An oily patch edged with charges poses a double problem for a binder, which must cover the hydrocarbon without stranding polar groups that were comfortable in water. The site here, on a thioredoxin from Bacillaceae, is of this kind: hydrophobic side chains from helices and strands lie beside an exposed stretch of backbone and acidic loop residues. The binder is an antibody Fv. Every structure described, and every gain, loss or tie, comes from computation rather than measurement.

The target sequence: MIDLSKEDIARFISTEKTGLIYFYTPICGTCQMASKMLEVVAQLTPTIKIGKADLNYMPELAKQFEVISVPCLLIIKDGVIVEKVFAFHSVLFLQDKVNQHLL

The starting design: VH: QVQLQESGPGLVKPSETLSLTCTVSGGSISSSSYYWGWIRQPPGKGLEWIGSINSGGTADYNPSLKSRVTISVDTSKNQFSLKMNSMTAADTAVYYCARFRQYLRLLSSGPAAGLFDYWGQGTLVTVSS VL: QSALTQPPSVSGAPGQRVAISCTGSSADTEGIEPVHWYQQLPRTAPKLLIYGGNNRASGVPDRFSGSQSGTSASLVITGLQPEDEADYFCQSVDLRLEAQVFGTGTKVTVL

Folding the sequences together gives this model.
């Protein structure tokens, strides 16, 4: 997964428009496991762009995208936020979400 | 697959309150991924956004209507509702409920960019004495 | 209260091309607000056609296309069919009004 600054997110939005954005904070207890699950998803779906963003550096995005808790995964297709995922459950669950929306 | 259906009275007296309900089927209103909107269309005229609400009960309203509009959600019934106070003849319109999806845009100081991908069939509300 | 202006009507014969403009969409220093398009057949609800300026919604025929440049957007119908006779509305966020706004609407007539 690629670390995204706010500027990197702006570029992702304007160019890619399809992929996954994962929001976290360093003090989030469940984010370590969520990150590990998404690393596996990234290996299983190498054609899908997956980035991670620390909300501490971009708190305004929490309000804008209604990121009510972390971990939070945005699934984006053709510019549309097609799903927000807060409960990751398993690698298989996340892979099913990617398949449903993006493949 | 997702279907929306408006229900409520077709006739409202001037100064009274309109109350409409939208029932969602084939999908869950409790999903944090969607917003639920109300749009109206006076006969022979264009479309006017009234407001939208998320599953947690946070609503955005058209500022021109905000003083007399309340939108609410009832996740247990898979429904969302519109109340509009102080109805006048100018409020006679077809009222639609619709599902709203956020479109990714980095900076906006107003309501989120987005689109209405599923619509109810609409219900005519006439304001007449 | 619409800030999005469309021509009131356009017409074409079957098989022809028609284009509908939508002008006055918002922009700021970070970019432009996306424009979306809806088709409204007589006595029916609007249906999403185009989103994000140029993406076709599911099930929308290839003869419908969209483009957006700055604060102006266009919907194009090629190979015009009798069933395309409808009202067409654009929609975007108006940053000044702080509202979702729909365009003034365009009636497409098939001759």
């Amino acid at each position: 997964m690629i670390d995204l600054s706010k500027e990197d997110i702006a570029r992702f939005i304007s160019t890619e428009k399809t992929g996954l954005i994962y929001f976290y904070t360093p003090i989030c207890g469940t984010c370590q496991m969520a990150s590990k699950m998404l690393e596996v998803v990234a290996q299983l779906t190498p054609t899908i762009k997956i980035g991670k963003a620390d909300l501490n550096y971009m708190p305004e995005l929490a309000k804008q995208f209604e990121v009510i808790s972390v971990p939070c995964l945005l699934i984006i297709k053709d510019g549309v936020i097609v799903e927000k995922v807060f409960a990751f459950h398993s690698v298989l669950f996340l892979q099913d979400k990617v398949n449903q929306h993006l493949l | 697959q997702v279907q929306l259906q408006e229900s409520g009275p077709g006739l409202v007296k001037p100064s009274e309150t309109l109350s409409l309900t939208c029932t969602v089927s084939g999908g869950s209103i409790s999903s944090s991924s969607y917003y639920w909107g109300w749009i109206r269309q006076p006969p022979g005229k264009g479309l006017e956004w009234i407001g939208s609400i998320n599953s947690g009960g946070t609503a955005d309203y058209n500022p021109s209507l905000k003083s007399r509009v309340t939108i609410s959600v009832d996740t247990s019934k898979n429904q969302f509702s519109l109340k509009m106070n102080s109805m006048t003849a100018a409020d006679t319109a077809v009222y639609y409920c619709a599902r709203f999806r956020q479109y990714l845009r980095l900076l906006s100081s107003g309501p989120a960019a987005g689109l209405f991908d599923y619509w109810g069939q609409g219900t005519l509300v006439t304001v007449s004495s | 209260q619409s800030a999005l202006t469309q021509p009131p009507s356009v017409s074409g014969a079957p098989g022809q091309r028609v284009a509908i403009s939508c002008t006055g969409s918002s922009a700021d220093t970070e970019g432009i607000e996306p424009v979306h398009w809806y088709q409204q057949l007589p006595r029916t609800a609007p249906k999403l056609l185009i989103y994000g300026g140029n993406n076709r919604a599911s099930g929308v025929p290839d003869r419908f296309s969209g483009s957006q440049s700055g604060t102006s957007a266009s919907l194009v119908i090629t190979g015009l069919q009798p069933e395309d006779e409808a009202d067409y509305f654009c929609q975007s966020v108006d940053l000044r009004l702080e509202a979702q706004v729909f365009g003034t609407g365009t009636k497409v007539t098939v001759l």

Residues are numbered sequentially along each chain, without an antibody numbering scheme. Each mutant is built on the working design, the best one so far, and compared with it.

Is the antibody predicted to be a worse binder after heavy-chain p.Gln102Gly? This CDR-H3 glutamine lies against target Phe65 and Ile81 and hydrogen-bonds to the backbone of target Gln64. Yes, predicted binding is worse. Glycine keeps the backbone-to-backbone bond with Ile81 but loses the other contacts, and a few more disappear elsewhere. The side chain probably helps seat the loop, which glycine also makes floppier.

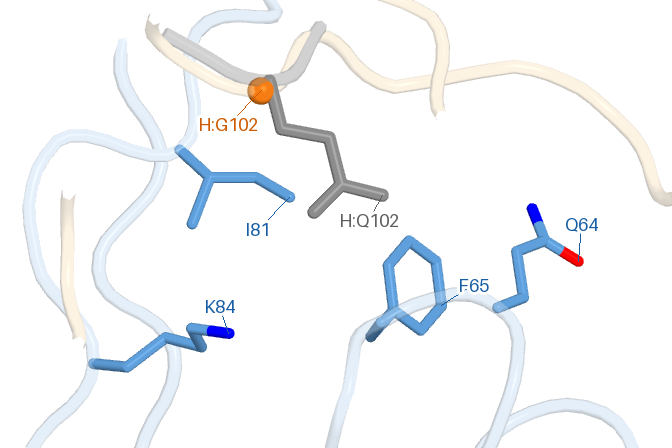
Heavy-chain p.Gln102Gly near target Gln64, Phe65 and Ile81, with the old side chain gray, the new residue orange and the target blue. These views use one predicted model apiece and draw its polar contacts as dashes; the text counts only contacts that most of the models share.

Does heavy-chain p.Tyr103Ile + p.Leu107Pro with light-chain p.Asn54Ser + p.Glu98Ser strengthen predicted binding? Tyr103 covers target Gly79 and Val80, Leu107 grazes target Lys6 and Gln64, and neither light-chain residue has a steady contact. No, it gets far weaker. The mutant cannot be placed reliably on the target, and no single change can be blamed.

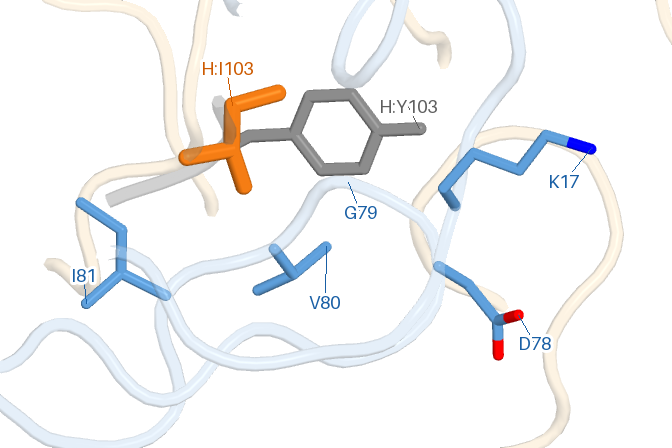
Heavy-chain p.Tyr103Ile beside target Gly79 and Val80.

How does heavy-chain p.Ser32Glu + p.Arg101Met + p.Gln102Trp with light-chain p.Asn55Arg fare? Ser32 touches target Phe86, and Asn55 touches target Asp78. Arg101 lies along target Val80 and Val82, bonding to the latter's backbone, while Gln102 sits against target Phe65 and Ile81. The prediction is far worse, with no dependable binding geometry. Replacing several contact residues at once may simply disturb too much.

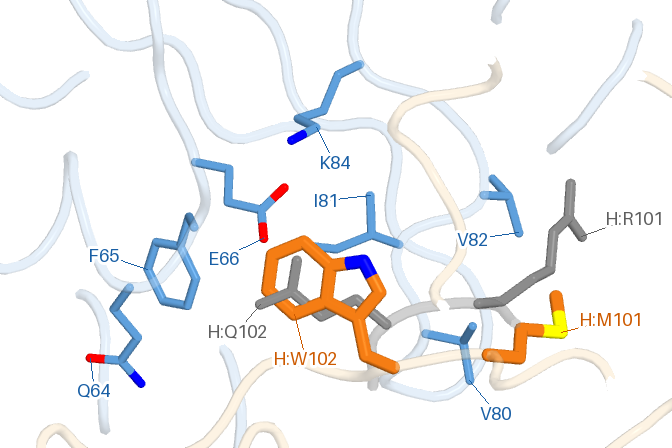
Heavy-chain p.Arg101Met + p.Gln102Trp near target Phe65, Val80, Ile81 and Val82.

Does light-chain p.Tyr51Phe still hold onto the target as well as before? This framework tyrosine rests against target Asp78 and Val80 and hydrogen-bonds to Asp78. Yes, it is predicted to hold about as well. Phenylalanine keeps the ring contacts but loses the bond, and heavy-chain Leu106 and light-chain Asn55 lose some contact too. The hydroxyl seems dispensable, perhaps because water serves the aspartate equally well. The working design keeps its tyrosine.

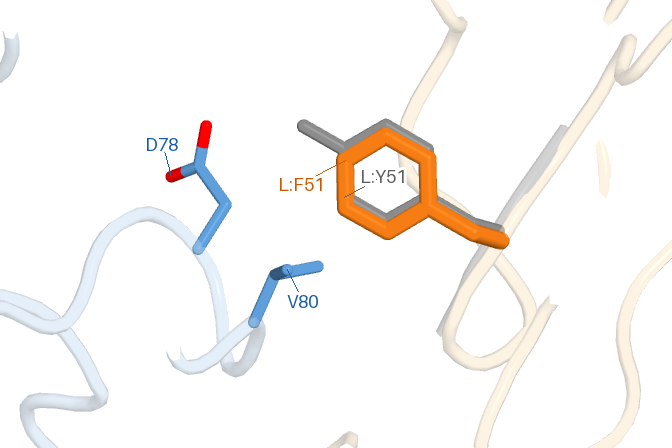
Light-chain p.Tyr51Phe beside target Asp78 and Val80.

Is the antibody a worse binder after heavy-chain p.Ser33Trp? This CDR-H1 serine touches target Glu83 and hydrogen-bonds to the backbone of target Lys84. Yes, it is predicted to bind far worse. Tryptophan leans on Lys84 but loses the bond and the Glu83 contact, while heavy-chain Gln102 slips off target Phe65. A bulky ring probably cannot nestle against the strand as a small hydroxyl can.

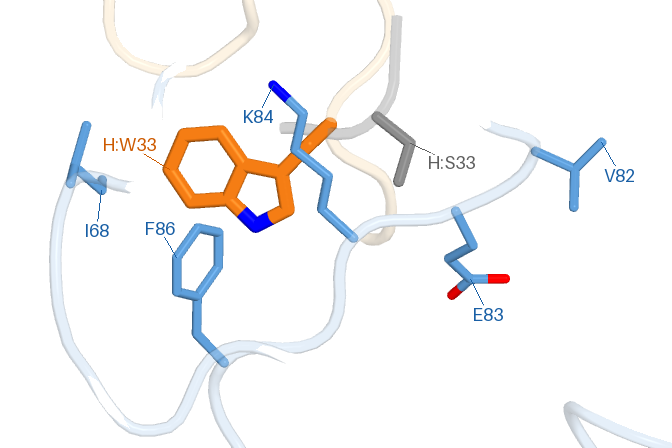
Heavy-chain p.Ser33Trp near target Glu83, Lys84 and Phe86.

Does heavy-chain p.Ala112Pro strengthen binding? This alanine lies in CDR-H3 and makes no steady contact with the target. Yes, predicted binding is stronger, and the change joins the working design. Proline makes no steady contact either, and heavy-chain Leu106 even loses touch with target Leu61, so contacts do not explain the gain. Proline restricts the backbone, and might steady the long loop in a useful shape.

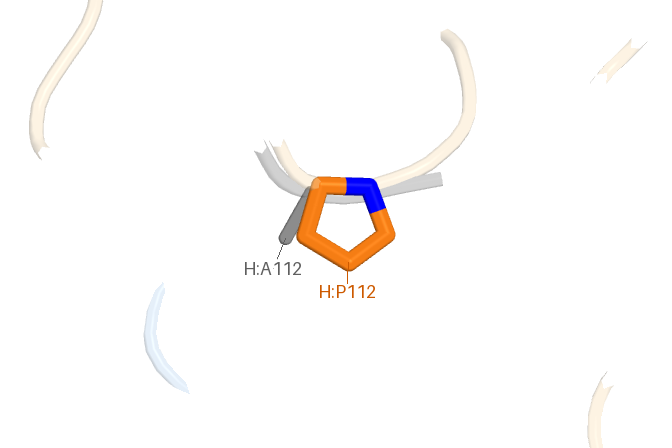
Heavy-chain p.Ala112Pro, with no target residue close enough to draw.

How does heavy-chain p.Asn54Asp compare with the new working design? This CDR-H2 asparagine now only brushes target Glu66. It fares worse in the prediction. Aspartate has nearly the same shape, but brings a negative charge close to the glutamate, so repulsion is the likely cause.

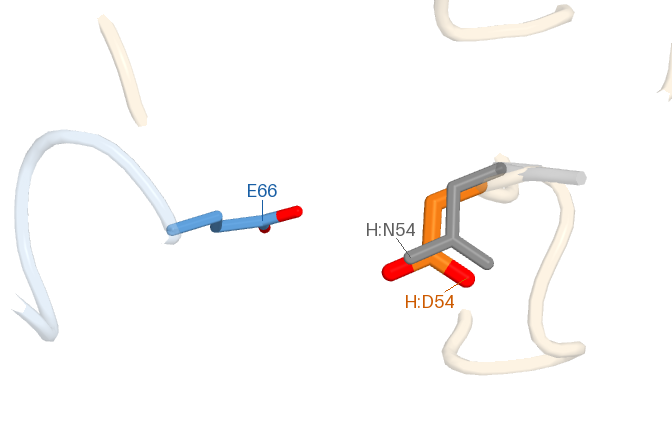
Heavy-chain p.Asn54Asp beside target Glu66.

Does heavy-chain p.Tyr103Lys keep its hold on the target? The tyrosine ring lies over target Gly79 and Val80. No, the predicted hold is far weaker, and no trustworthy arrangement of the complex emerges. One plausible reason is that a charged, water-seeking tip makes a poor cover for this small nonpolar surface.

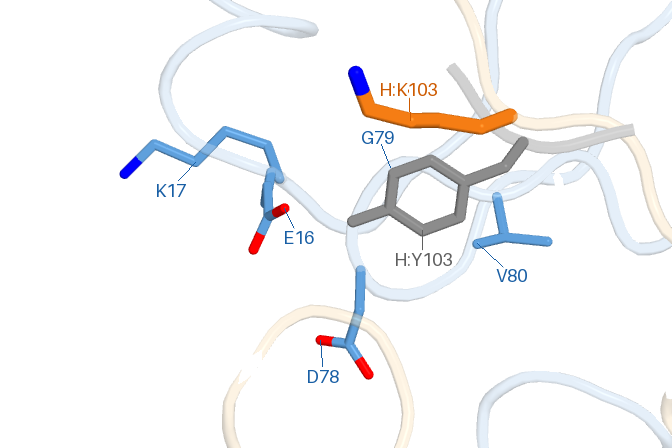
Heavy-chain p.Tyr103Lys near target Lys17, Asp78, Gly79 and Val80.

Is binding worse after heavy-chain p.Tyr34Ser + p.Tyr103Gly + p.Leu104Ile with light-chain p.Asn55Thr? Tyr34 skims target Val82, Tyr103 covers target Gly79 and Val80, and Asn55 meets target Asp78. Leu104 reaches among target Phe12, Ile13, Phe65, Ile76 and Ile81, and pairs its backbone with Gly79. Yes, it is predicted to be far worse. Ile104 retains most of those contacts, though not Phe12, and Thr55 still meets Asp78. Gly103 makes only glancing contact, Ser34 makes no steady contact, and CDR-H1's hydrogen bonds shift. Thinner packing is a reasonable suspect, but the changes cannot be separated.

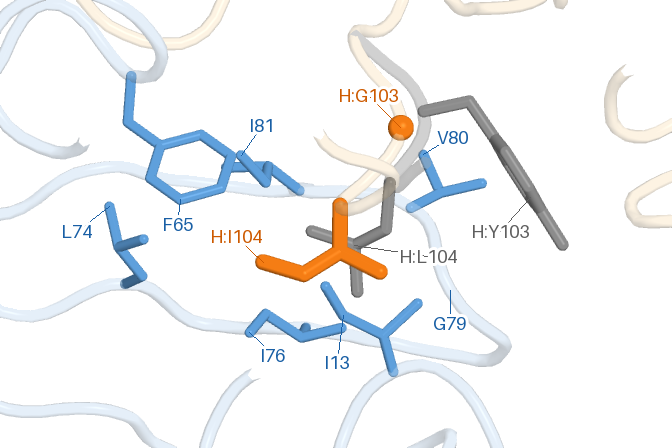
Heavy-chain p.Tyr103Gly + p.Leu104Ile among target Ile13, Phe65, Ile76, Gly79, Val80 and Ile81.

Does heavy-chain p.Arg101Ile strengthen binding? The arginine stretches along target Val80 and Val82 and hydrogen-bonds to the backbone of Val82. No, predicted binding gets far weaker, and the antibody finds no convincing position. Isoleucine might seem a natural partner for valines, and without a reliable structure the cause stays unclear.

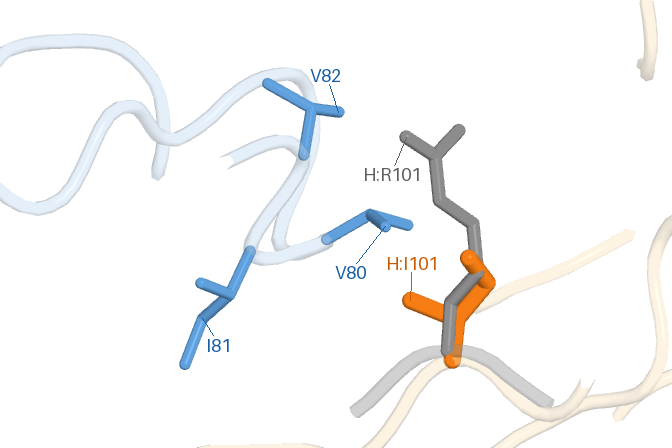
Heavy-chain p.Arg101Ile laid onto the earlier design's pose, beside target Val80, Ile81 and Val82.

How does heavy-chain p.Tyr35Val + p.Tyr103Trp + p.Leu104Ala + p.Leu106Arg fare? Tyr35 hydrogen-bonds to target Glu66, Tyr103 covers target Gly79 and Val80, Leu104 fills the hydrophobic pocket, and Leu106 touches target Ile13. The prediction is far worse, and the placement is uncertain. Shrinking one leucine and putting a charge in place of the other could both be costly on an oily surface, though neither is tested alone here.

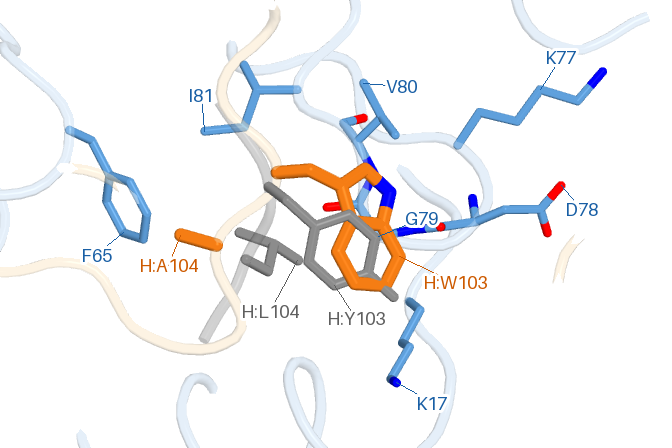
Heavy-chain p.Tyr103Trp + p.Leu104Ala laid onto the earlier design's pose, near target Phe65, Gly79, Val80 and Ile81.

Does heavy-chain p.Leu104Ser hold on as well as the working design? The leucine sits in the pocket lined by target Phe12, Ile13, Phe65, Ile76 and Ile81. No, it is predicted to hold far less well, with no settled way of binding. A short, polar serine would leave the pocket largely empty, which suggests that the leucine anchors the loop.

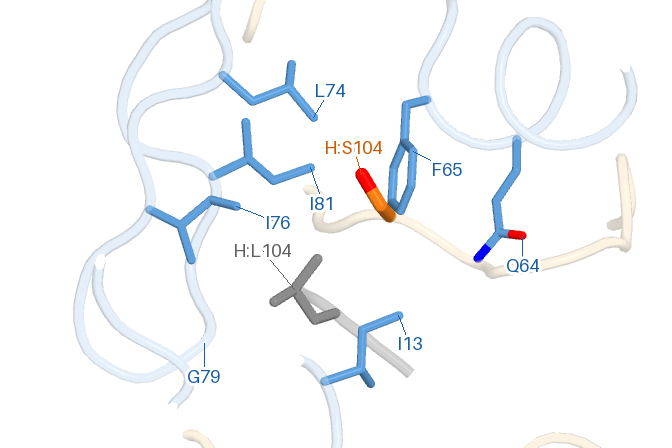
Heavy-chain p.Leu104Ser laid onto the earlier design's pose, among target Ile13, Phe65, Ile76 and Ile81.

Is the antibody a worse binder after heavy-chain p.Tyr103Met? The residue being replaced is again the cover over target Gly79 and Val80. No, it is predicted to bind better, and the change is carried forward. Methionine keeps both contacts. Heavy-chain Leu106 regains target Leu61 and heavy-chain Asn54 settles against target Glu66, though heavy-chain Leu104 no longer presses on Gly79. Methionine is flexible like lysine but uncharged, so it may mold to this surface without the cost of shielding a charge from water.

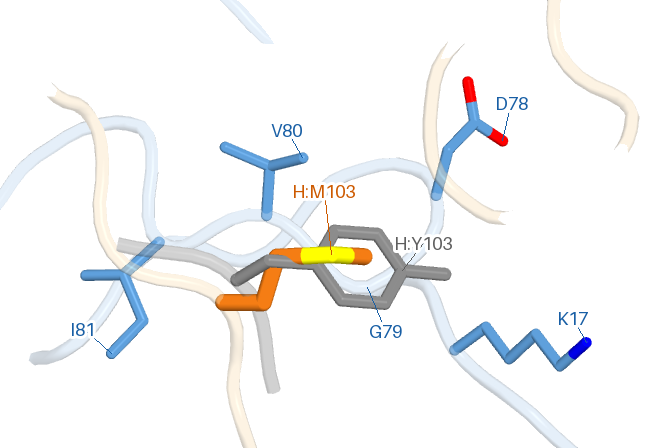
Heavy-chain p.Tyr103Met beside target Gly79 and Val80.

Does heavy-chain p.Tyr34Pro + p.Leu115Phe with light-chain p.Asp28Asn + p.Leu95Lys strengthen binding? Tyr34 and Leu115 just reach target Val82 and Val80, respectively, and the light-chain pair has no steady contact. No, predicted binding gets weaker. Phe115 now rests on Val80, but heavy-chain Arg101 loses that valine. Heavy-chain Ser33 loses its bond to target Lys84, and heavy-chain Asn54 its packing against target Glu66. The new contact may displace an old one, or proline may distort CDR-H1.

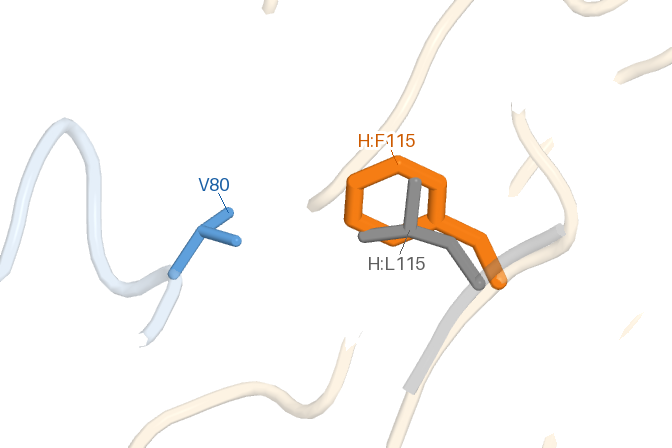
Heavy-chain p.Leu115Phe beside target Val80.

How does heavy-chain p.Ser32Pro + p.Asn54Ser + p.Gly56Tyr with light-chain p.Val93Leu fare? Ser32 lightly touches target Lys84 and Phe86, Asn54 hydrogen-bonds to target Glu66, and Gly56 and Val93 have no steady contact. It fares better in the prediction, and all four changes enter the working design. Pro32 sits against Lys84 and Phe86, Ser54 keeps the bond to Glu66, and Tyr56 spreads over Glu66 and target Ile68. Leu93 stays clear of the target. Heavy-chain Thr58 gains a bond to Glu66 as heavy-chain Tyr35 loses one. Broader coverage probably helps, although the credit belongs to the set.

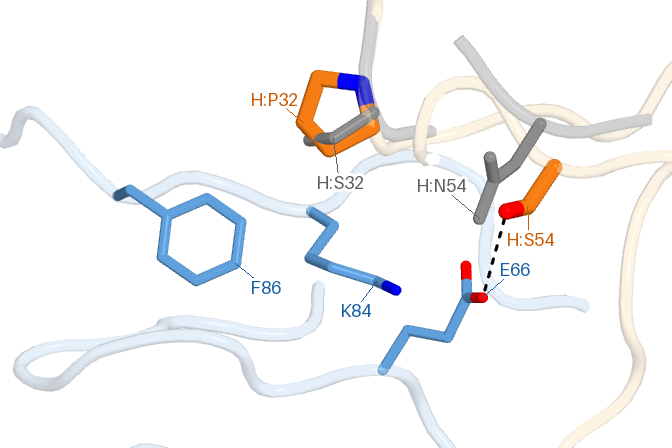
Heavy-chain p.Ser32Pro + p.Asn54Ser with target Glu66, Lys84 and Phe86.

Does heavy-chain p.Tyr35Arg hold on as well as this design? The tyrosine now leans on target Glu66 without a hydrogen bond. Yes, the predicted hold is about the same, and the change is not adopted. Arginine forms a salt bridge with Glu66, while heavy-chain Gln102 loses contact with target Phe65. Pairing charges means stripping water from both, which may cancel the benefit at a glutamate that already has partners.

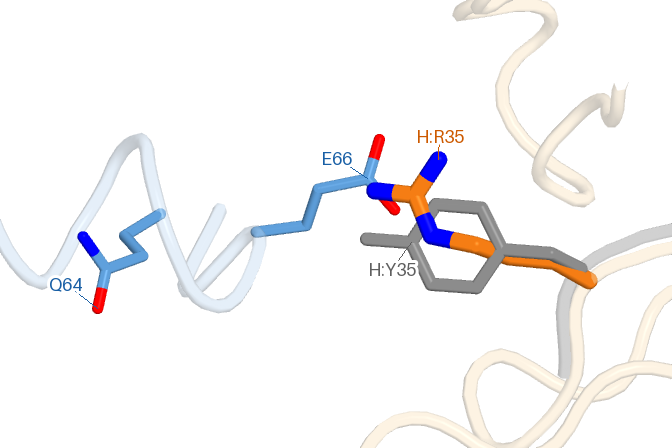
Heavy-chain p.Tyr35Arg near target Gln64 and Glu66.

Is the antibody a worse binder after heavy-chain p.Arg101Val? In the working design, the arginine still lies along target Val80 and Val82 but no longer bonds to the backbone. No, predicted binding is about the same, and arginine stays. Valine touches only Val80, and heavy-chain Pro32 loses target Lys84. The contrast with the chemically similar isoleucine is striking. The working design has changed in between and may now depend less on arginine, but the contacts do not settle this.

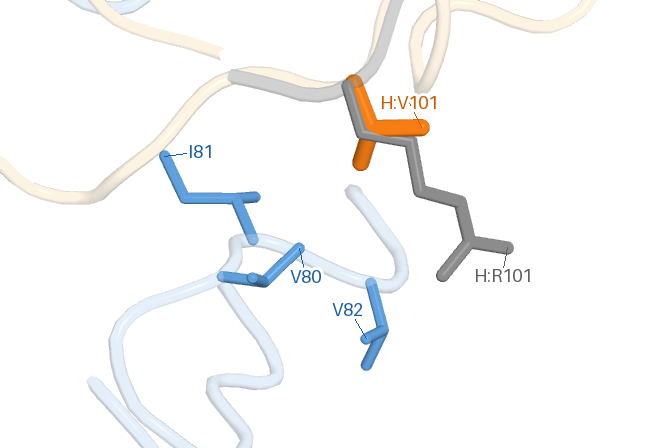
Heavy-chain p.Arg101Val beside target Val80, Ile81 and Val82.

The best design overall carries heavy-chain p.Ser32Pro + p.Asn54Ser + p.Gly56Tyr + p.Tyr103Met + p.Ala112Pro and light-chain p.Val93Leu. It is predicted to bind far better than the starting design, with a confidently modelled interface.

Its sequence: VH: QVQLQESGPGLVKPSETLSLTCTVSGGSISSPSYYWGWIRQPPGKGLEWIGSISSYGTADYNPSLKSRVTISVDTSKNQFSLKMNSMTAADTAVYYCARFRQMLRLLSSGPPAGLFDYWGQGTLVTVSS VL: QSALTQPPSVSGAPGQRVAISCTGSSADTEGIEPVHWYQQLPRTAPKLLIYGGNNRASGVPDRFSGSQSGTSASLVITGLQPEDEADYFCQSLDLRLEAQVFGTGTKVTVL

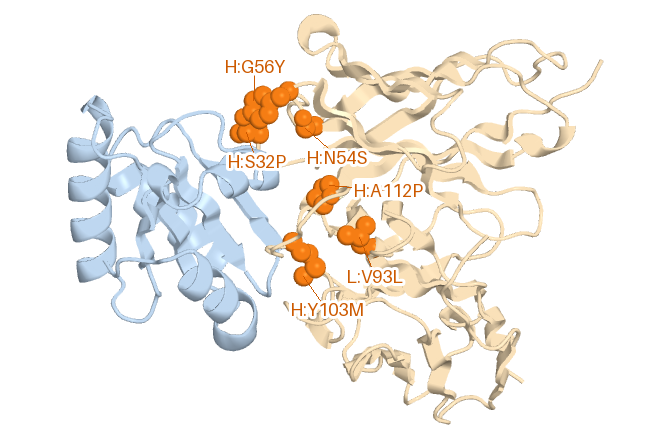
The whole final complex, with the target pale blue, the binder pale orange and the side chains that differ from the start as orange spheres.

The predictions favor a CDR-H3 that pairs its backbone with target Gly79 and Ile81 while covering the neighboring hydrophobic surface. Heavy-chain position 104 calls for a leucine-like side chain in the pocket around target Ile13, Phe65, Ile76 and Ile81, with heavy-chain Leu106 extending the cover along the helices. Heavy-chain position 102 prefers glutamine to glycine, and 103 does best with flexible, uncharged methionine. Proline is favored at heavy-chain 112, away from direct contact.

Around that core, the predictions favor a small hydrogen-bonding residue at heavy-chain 33 and neutral hydrogen-bond donors facing target Glu66. Heavy-chain Pro32 and Tyr56 widen the footprint, though they are supported only as part of a group. Either tyrosine or phenylalanine serves at light-chain 51, and an added salt bridge from heavy-chain 35 brings no clear gain. On the heavy chain, the things to avoid are a bulky ring at 33, an acid at 54, lysine at 103 and a small polar residue at 104. Any replacement of heavy-chain Arg101 needs checking in the design that will carry it.